The surface this nanobody covers is mostly helical, with tyrosines and aliphatic side chains set among acidic residues and a few lysines. It belongs to a Cthe-2314-like HEPN domain-containing protein from Bacillales.

Target sequence, possibly one domain of the protein: MDEIYTRFGIDAKDANGVIATRVYDIHKPLDLYYRLIGLELQDFTYYLDDMKLSVEKIKNEMLERDLDAFNFLLSNDYEYAHRIDIRYQYLLNNSVFISIYSLLEDVLYRFIEICKYRLKIEETLKENRKLPILTQYFNIIEKALNYKIPKNFKNNFSNYRKLRNCIVRKRGYITWMGESDKKLIKVVEDLSDKSIGLSENGKGIILGEEACDYFIVEIEKLFKLLCEVLIKEETKKRSLSSS

Starting nanobody: EVQLVESGGGVVQPGGSLRLSCAASGFIFSIHAMYWYRQAAGIERELIASISSDGDTYYVDSVKGRFTISRDNSENTMYLQMNSLRAEDTGLYYCAKQRRPLAPPPPGVPLSRLVWGQGTLVTVSS

Structure prediction before any mutation:
């Protein structure tokens, strides 16, 4: 049962590097959140932070190699350093986004199993198999918890799903044979305040520097809510059983 | 560039109150967890309170019930209301954040991953 809450049993270290053997009480909503996904989300933030610093270090080392700044600006080293800055940030943001999205779907599935186990749901919770898997999971969770997930969450995550599909299936391009995909343009517009934009030529989706950060925080908010609702529903069922 | 500027420190008698402010710039304040740390003379900095982007708070036992952390996302400012101050509350108070917005559960934030303000001195003496 412990593996259903997290795939990696990594001991947390305190601010001084000492291993902290914190016991997470899965009957408290915040502890359940951390055990389920919160620690893994933190690993992505550490990774983003460390890799951004590494990319900046690489760029700065290349710029410092040329004592003649004018010749460097015209050289292949300057163009290469500039491409690394742009290209590495693009690859980093997209690859981390895809990985976070995969974590989201995995943990939603595991949360469904936790709901079935803790709420003693014996029946198969079915959903329309033609819907996107993310939508199926949300619908199943709503049935299991007898709760409606706020529409703004569902809309945001639907847009993140479409963004992920574009990155995976179309390499981020929204223009095919001279025509732009109007649905993907709307996704970019809906996520524009979350560091999502279009390339300079308008043909591709660009994840800005904070795009993964906004996505991680949205996931945090969703699962904190879901864990609270689960604990409340569990307590309610125990009270009814005892009466 | 990220800047965290503390203010509101001063000299106060035991039992008194102070309100600290941390003005923040250079990052998206509304999605970042924020922290107050305290450093007494001869001691390492220690976490005293934190507040998540959505307002969840944490306090160490020694300040719980006396200190209140809050934030105003429209002003990019975090606050620490300190009531019933004691002599052992004397120290340099730091505003801090991680470079990224998500926070691990306290006390699990490595000091090396924090961005610090300059600190504001609080002295509690009669």
């Amino acid at each position: 049962m412990d593996e259903i809450y997290t795939r990696f049993g990594i001991d947390a270290k305190d601010a001084n590097g000492v291993i902290a053997t914190r016991v997470y009480d899965i009957h408290k909503p915040l502890d359940l959140y951390y055990r389920l996904i919160g620690l893994e989300l933190q690993d992505f933030t550490y990774y983003l932070d460390d890799m951004k610093l590494s990319v900046e270090k690489i760029k700065n080392e290349m710029l410092e190699r040329d004592l003649d700044a004018f010749n460097f600006l015209l050289s292949n080293d300057y163009e290469y350093a500039h491409r690394i800055d742009i290209r590495y940030q693009y690859l980093l943001n997209n690859s981390v986004f895809i990985s976070i999205y995969s974590l989201l779907e995995d943990v939603l599935y595991r949360f469904i199993e936790i709901c079935k186990y803790r709420l003693k749901i014996e029946e198969t919770l079915k959903e329309n198999r033609k819907l996107p898997i993310l939508t199926q999971y949300f619908n199943i969770i709503e049935k299991a918890l007898n709760y409606k997930i706020p529409k703004n969450f569902k809309n945001n995550f639907s847009n993140y799903r479409k963004l992920r599909n574009c990155i995976v299936r179309k390499r981020g391009y929204i223009t095919w044979m001279g025509e732009s995909d109007k649905k993907l343009i709307k996704v970019v517009e809906d996520l524009s305040d979350k560091s999502i934009g279009l390339s300079e030529n308008g043909k591709g989706i660009i994840l800005g520097e904070e795009a993964c950060d906004y996505f991680i925080v949205e996931i945090e908010k969703l699962f904190k809510l879901l864990c609270e609702v689960l604990i409340k529903e569990e307590t309610k069922k125990r009270s009814l059983s005892s009466s | 560039e990220v800047q965290l500027v503390e203010s509101g420190g001063g000299v106060v008698q035991p039992g008194g109150s102070l309100r600290l402010s941390c003005a923040a710039s250079g990052f998206i304040f509304s999605i970042h967890a924020m922290y107050w740390y305290r450093q007494a003379a001869g001691i390492e900095r220690e976490l005293i309170a934190s507040i998540s982007s959505d307002g969840d708070t944490y306090y160490v036992d020694s300040v719980k019930g006396r200190f209140t952390i809050s934030r105003d996302n429209s002003e990019n400012t975090m606050y620490l209301q300190m009531n019933s101050l004691r002599a052992e509350d004397t120290g340099l108070y730091y505003c801090a954040k991680q470079r990224r917005p998500l926070a691990p559960p306290p006390p699990g934030v490595p000091l090396s991953r924090l961005v610090w303000g300059q600190g504001t001195l609080v002295t509690v003496s009669s």

Residues are numbered sequentially along each chain, without an antibody numbering scheme. Every structure here, and every gain, loss or tie, is computed rather than measured. Each mutant makes one swap in the template, the best design so far, and is compared with it.

Problem: What happens with P101->R in the binder's CDR3?

Solution: The mutant is predicted to bind worse. Proline rests against target D213 and V217, whereas the arginine version cannot be placed reliably. Proline's rigidity may matter more than a charge that could complement D213.

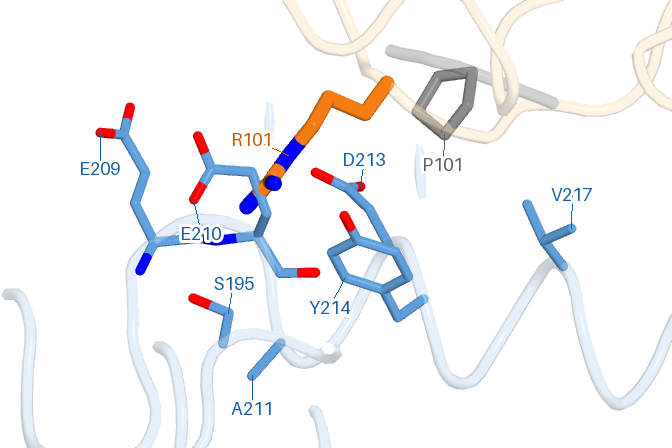
P101->R laid onto the earlier pose near target D213, Y214 and V217, with the old side chain gray, the new one orange and target residues blue. These views use one predicted model apiece and draw its polar contacts as dashes; the description keeps to bonds found in a majority of the models.

Problem: How does R100->N, also in CDR3, affect the design?

Solution: It is predicted to bind better and becomes the template. Arginine lies along target T45, L48 and D49 and forms a salt bridge with D213. Asparagine gives up that bridge, but hydrogen-bonds to T45 and touches Y46. Binder L102 also trades its packing against target Q42 for a backbone hydrogen bond, so the shorter side chain may let the loop settle differently.

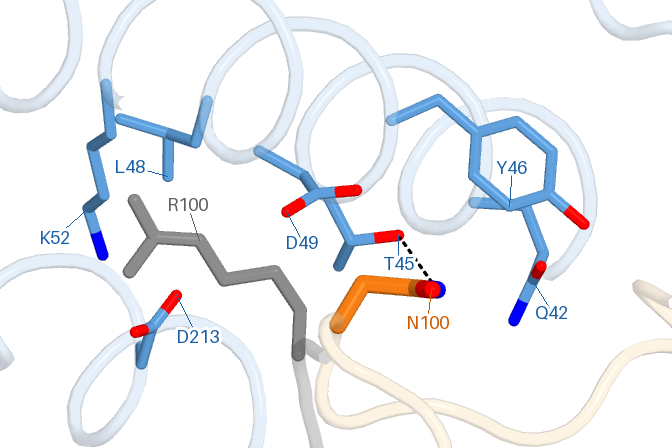
R100->N beside target T45, Y46, L48, D49 and D213.

Problem: What does an aromatic ring do in the CDR3 swap L102->F?

Solution: Predicted binding is far worse. Leucine fits among target L41, T45, I216, V217 and E220, and with phenylalanine no dependable pose emerges. The site probably suits a branched aliphatic group and lacks room for a rigid ring.

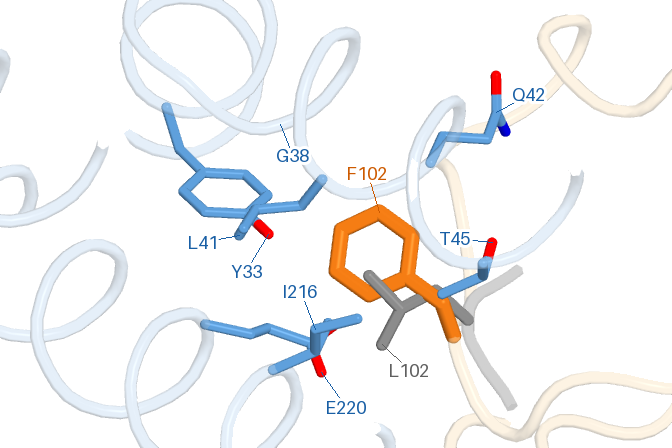
L102->F among target L41, T45, I216 and E220.

Problem: And the same ring further along CDR3, in P104->F?

Solution: This mutant is predicted to bind better, so the template now carries N100 and F104. Proline only grazes the target, while phenylalanine lies against target E220, K221 and K224 and its backbone hydrogen-bonds to E220. The carbon stems of these charged residues plausibly give the ring a nonpolar bed.

The binder also shifts. Its Q98 gains hydrogen bonds to target Q42 and T45, and its N100 switches partner from T45 to D213, so the benefit may extend beyond the ring.

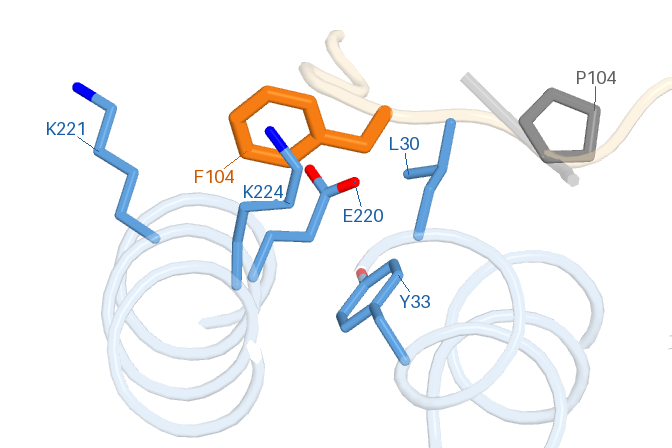
P104->F near target E220, K221 and K224, with the old binder laid onto the new pose.

Problem: What follows from stiffening CDR3 with V109->P?

Solution: The design is predicted to bind far worse. Valine merely brushes target Q42 and Y46, and proline makes no lasting contact. Yet the binder moves, exchanging the hydrogen bonds its Q98 and N100 have just gained for others. Proline's restricted backbone may force the loop into a less suitable shape.

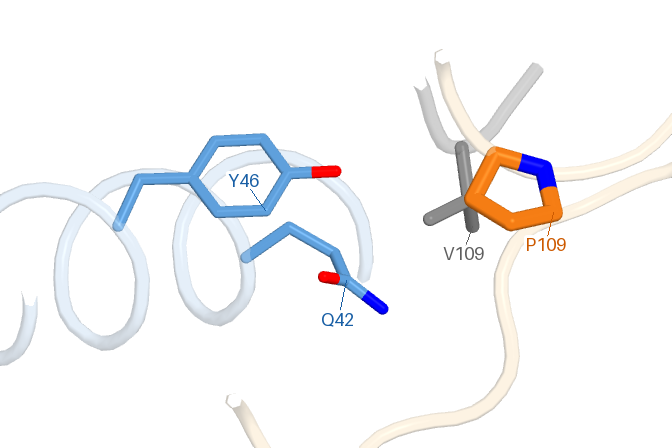
V109->P near target Q42 and Y46.

Problem: How does A103->R fare in CDR3?

Solution: It is predicted to bind worse. Both residues hydrogen-bond through their backbone to target E220. Arginine adds packing against V217 and E220, but brings its positive charge near target K221, which binder F104 stops touching. Repulsion, crowding or both could be responsible.

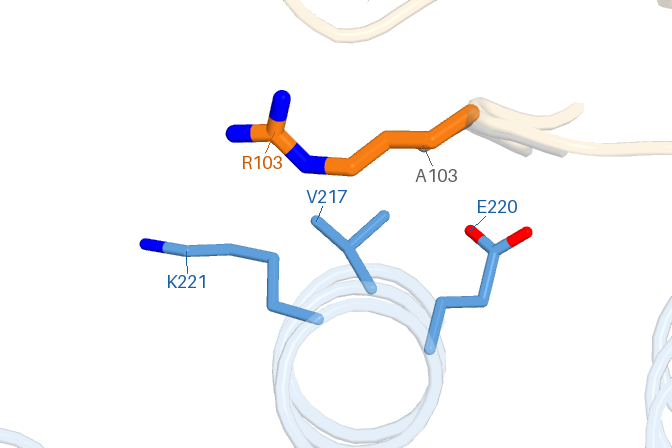
A103->R beside target V217, E220 and K221.

Problem: What if CDR3 trades a ring for a branched chain, F104->L?

Solution: Binding is predicted to be worse. Leucine keeps the backbone bond to target E220 and the contact with K224, and reaches Y33, but no longer packs against E220 or K221. Binder Q98 loses its hydrogen bonds too. The broad ring seems to cover this patch more effectively.

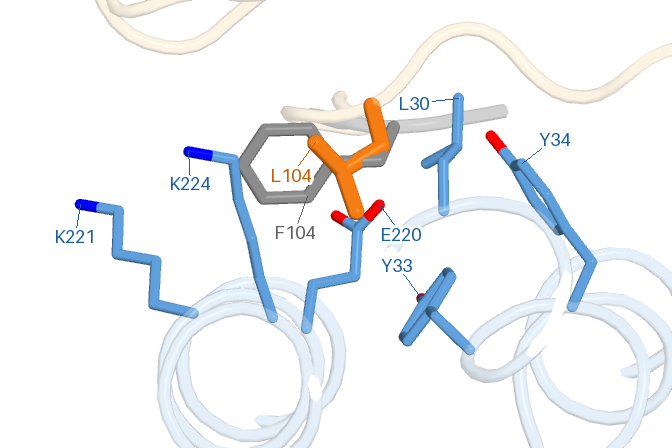
F104->L near target Y33, E220, K221 and K224.

Problem: What does an uncharged swap, A103->L, do in CDR3?

Solution: This mutant is predicted to bind worse. Leucine retains alanine's backbone bond and touches target V217, E220 and K221, but binder I31 loses V217 and binder F104 loses K221. Since arginine also separates F104 from K221, size is a likelier shared cause than charge.

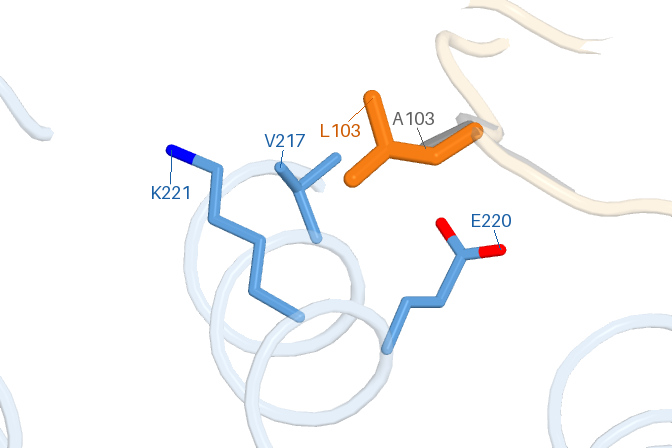
A103->L beside target V217, E220 and K221.

Problem: How does the design respond to P106->L in CDR3?

Solution: It is predicted to bind worse. Proline nestles against target Y34, L39 and Q42, and leucine loses L39. Elsewhere, a salt bridge from binder D54 to target K224 disappears. The compact proline may both fit this spot and brace the loop.

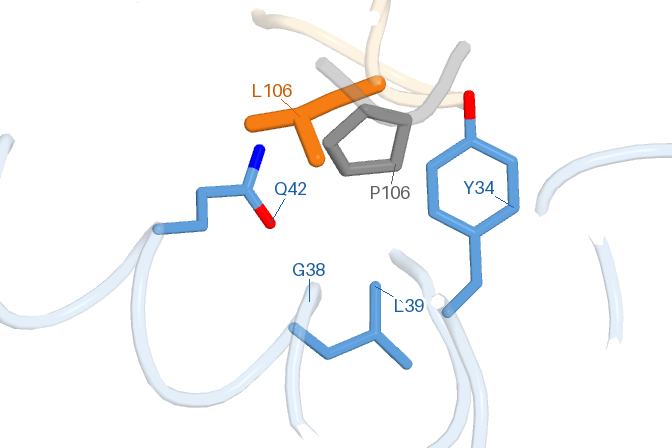
P106->L against target Y34, L39 and Q42.

Problem: What comes of removing a CDR2 side chain with D56->G?

Solution: Predicted binding is about the same, and the template keeps D56. Aspartate forms a salt bridge with target K224, while glycine has no stable contact. That bridge appears dispensable, perhaps because binder D54 also pairs with K224 in this template.

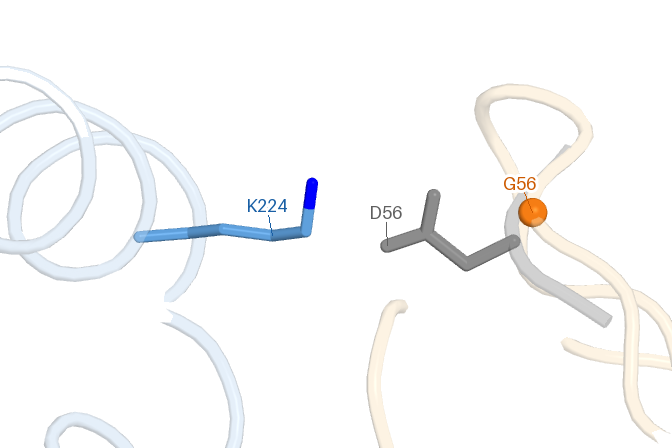
D56->G near target K224.

Problem: What about removing a CDR3 charge with R113->N?

Solution: The mutant is predicted to bind far worse. Arginine leans on target Y46 and forms salt bridges with D49 and D50, whereas asparagine hardly reaches Y46. The binder shifts, and its Q98 and N100 lose hydrogen bonds, suggesting that arginine anchors the pose.

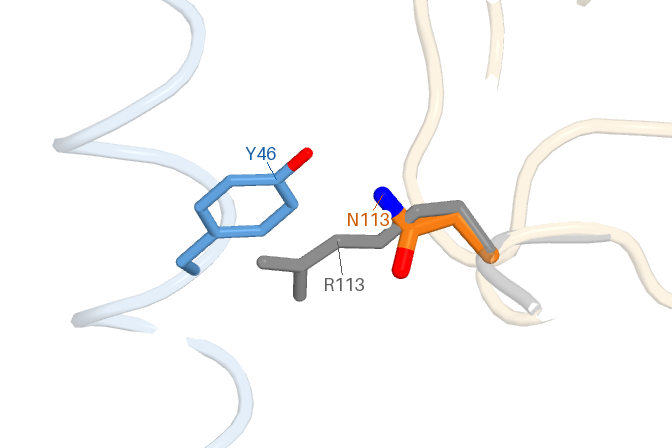
R113->N near target Y46, with the old binder laid onto the new pose.

Problem: How does a hydrophobic residue do there, in R113->V?

Solution: It too is predicted to bind far worse than the template. Valine preserves packing against target Y46, joined by binder P110, but cannot pair with D49 or D50. Together, the two swaps point to the salt bridges as arginine's main contribution.

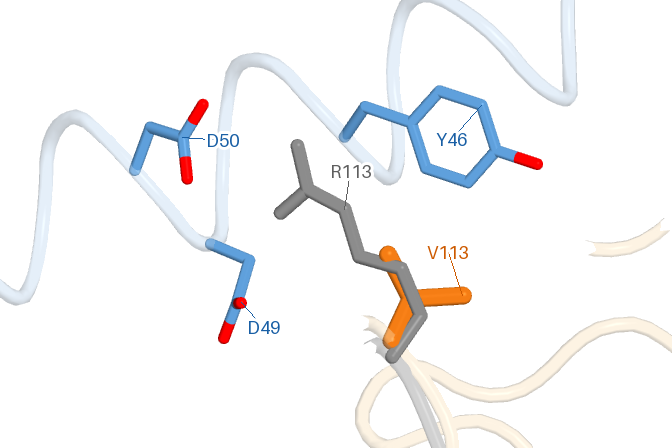
R113->V beside target Y46, D49 and D50.

Problem: What happens when P107->D puts an acid into CDR3?

Solution: Predicted binding is far worse. Proline sits against target R22 and Y34. Aspartate could in principle pair with R22, but the mutant's placement is too uncertain to read contacts from. Losing proline's packing and stiffness is a possible cause.

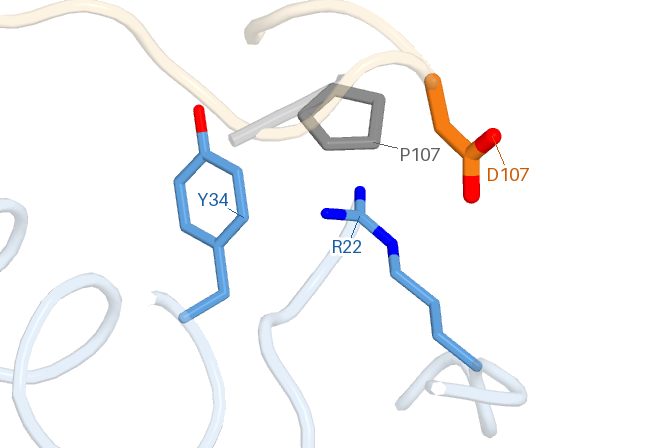
P107->D near target R22 and Y34.

Problem: What does N100->R, restoring the original CDR3 residue, do in this template?

Solution: It is predicted to bind better and is carried forward. Asparagine touches target T45 and hydrogen-bonds to D213. Arginine stretches along T45, L48 and D49, forms a salt bridge with D213 and hydrogen-bonds to the backbone of E209. These gains apparently outweigh the nearby positive charge of target K52 and the loss of two links, binder D54 to K224 and binder Q98 to T45. The preference at position 100 has reversed with F104 present, so an early choice deserves retesting after a pose changes.

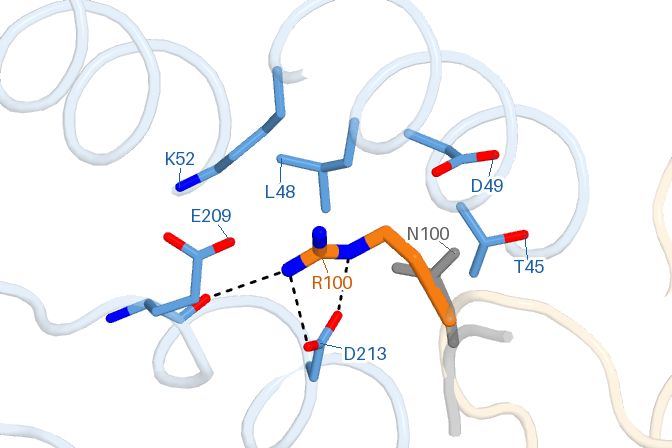
N100->R among target T45, L48, D49, K52, E209 and D213.

Problem: How does P101->K fare next door in CDR3?

Solution: The design is predicted to bind worse. Proline rests on target D213. Lysine keeps that contact, touches Y214 and forms a salt bridge with E210, but binder I31 loses target V217 and binder L102 loses T45. The new charge pair may not repay the disturbed packing.

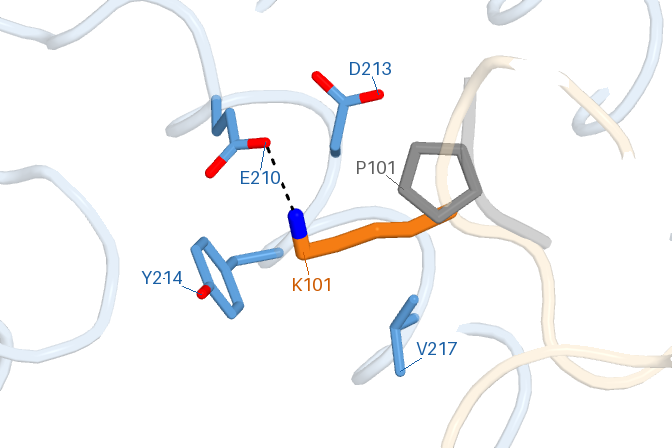
P101->K near target E210, D213, Y214 and V217.

Problem: And a short, neutral side chain there, P101->N?

Solution: It is predicted to bind worse. A backbone hydrogen bond to target D213 replaces proline's packing, and binder D54 regains its bridge to K224. These contacts do not explain the decline, although all three replacements fit the idea that proline holds a useful loop shape.

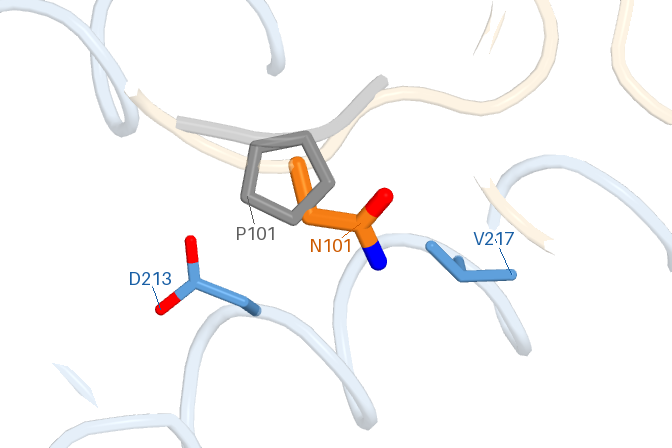
P101->N beside target D213 and V217.

The best design overall is the template produced by N100->R: EVQLVESGGGVVQPGGSLRLSCAASGFIFSIHAMYWYRQAAGIERELIASISSDGDTYYVDSVKGRFTISRDNSENTMYLQMNSLRAEDTGLYYCAKQRRPLAFPPPGVPLSRLVWGQGTLVTVSS

Because position 100 is back to arginine, it differs from the start only by P104->F. With that single swap it is predicted to bind far better than the starting nanobody, though confidence in its modelled interface is moderate.

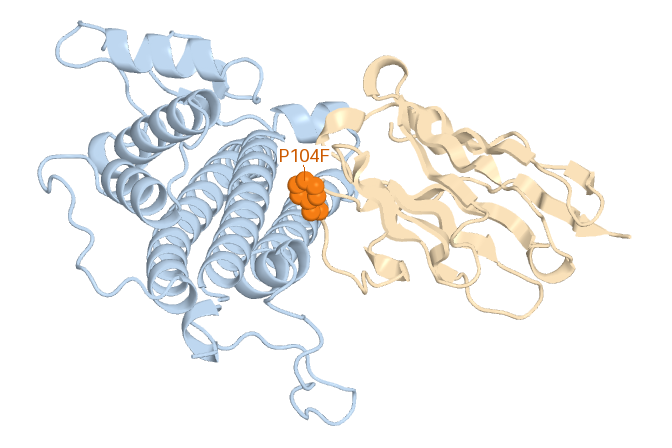
The final complex, with the target pale blue, the binder pale orange and the side chain from P104->F as orange spheres.

Against this target, the predictions favor an interface carried by CDR3. They call for an aromatic ring at binder position 104 across target E220, K221 and K224, and for leucine at 102 against Q42, T45 and E220. They favor arginine at 113 to meet target D49 and D50 and, once F104 is present, arginine at 100 to meet D213. Binder I28 and I31 touch target Y214 and binder R99 pairs with D49, but these go untested, while the D56 bridge appears optional.

Around the main contacts, the predictions favor a small alanine at binder position 103 and prolines at 101, 106 and 107. They argue against extra bulk at 102 or 103, a new proline at 109 and a neutral residue at 113, and against gaining a contact at the expense of a neighbor's packing.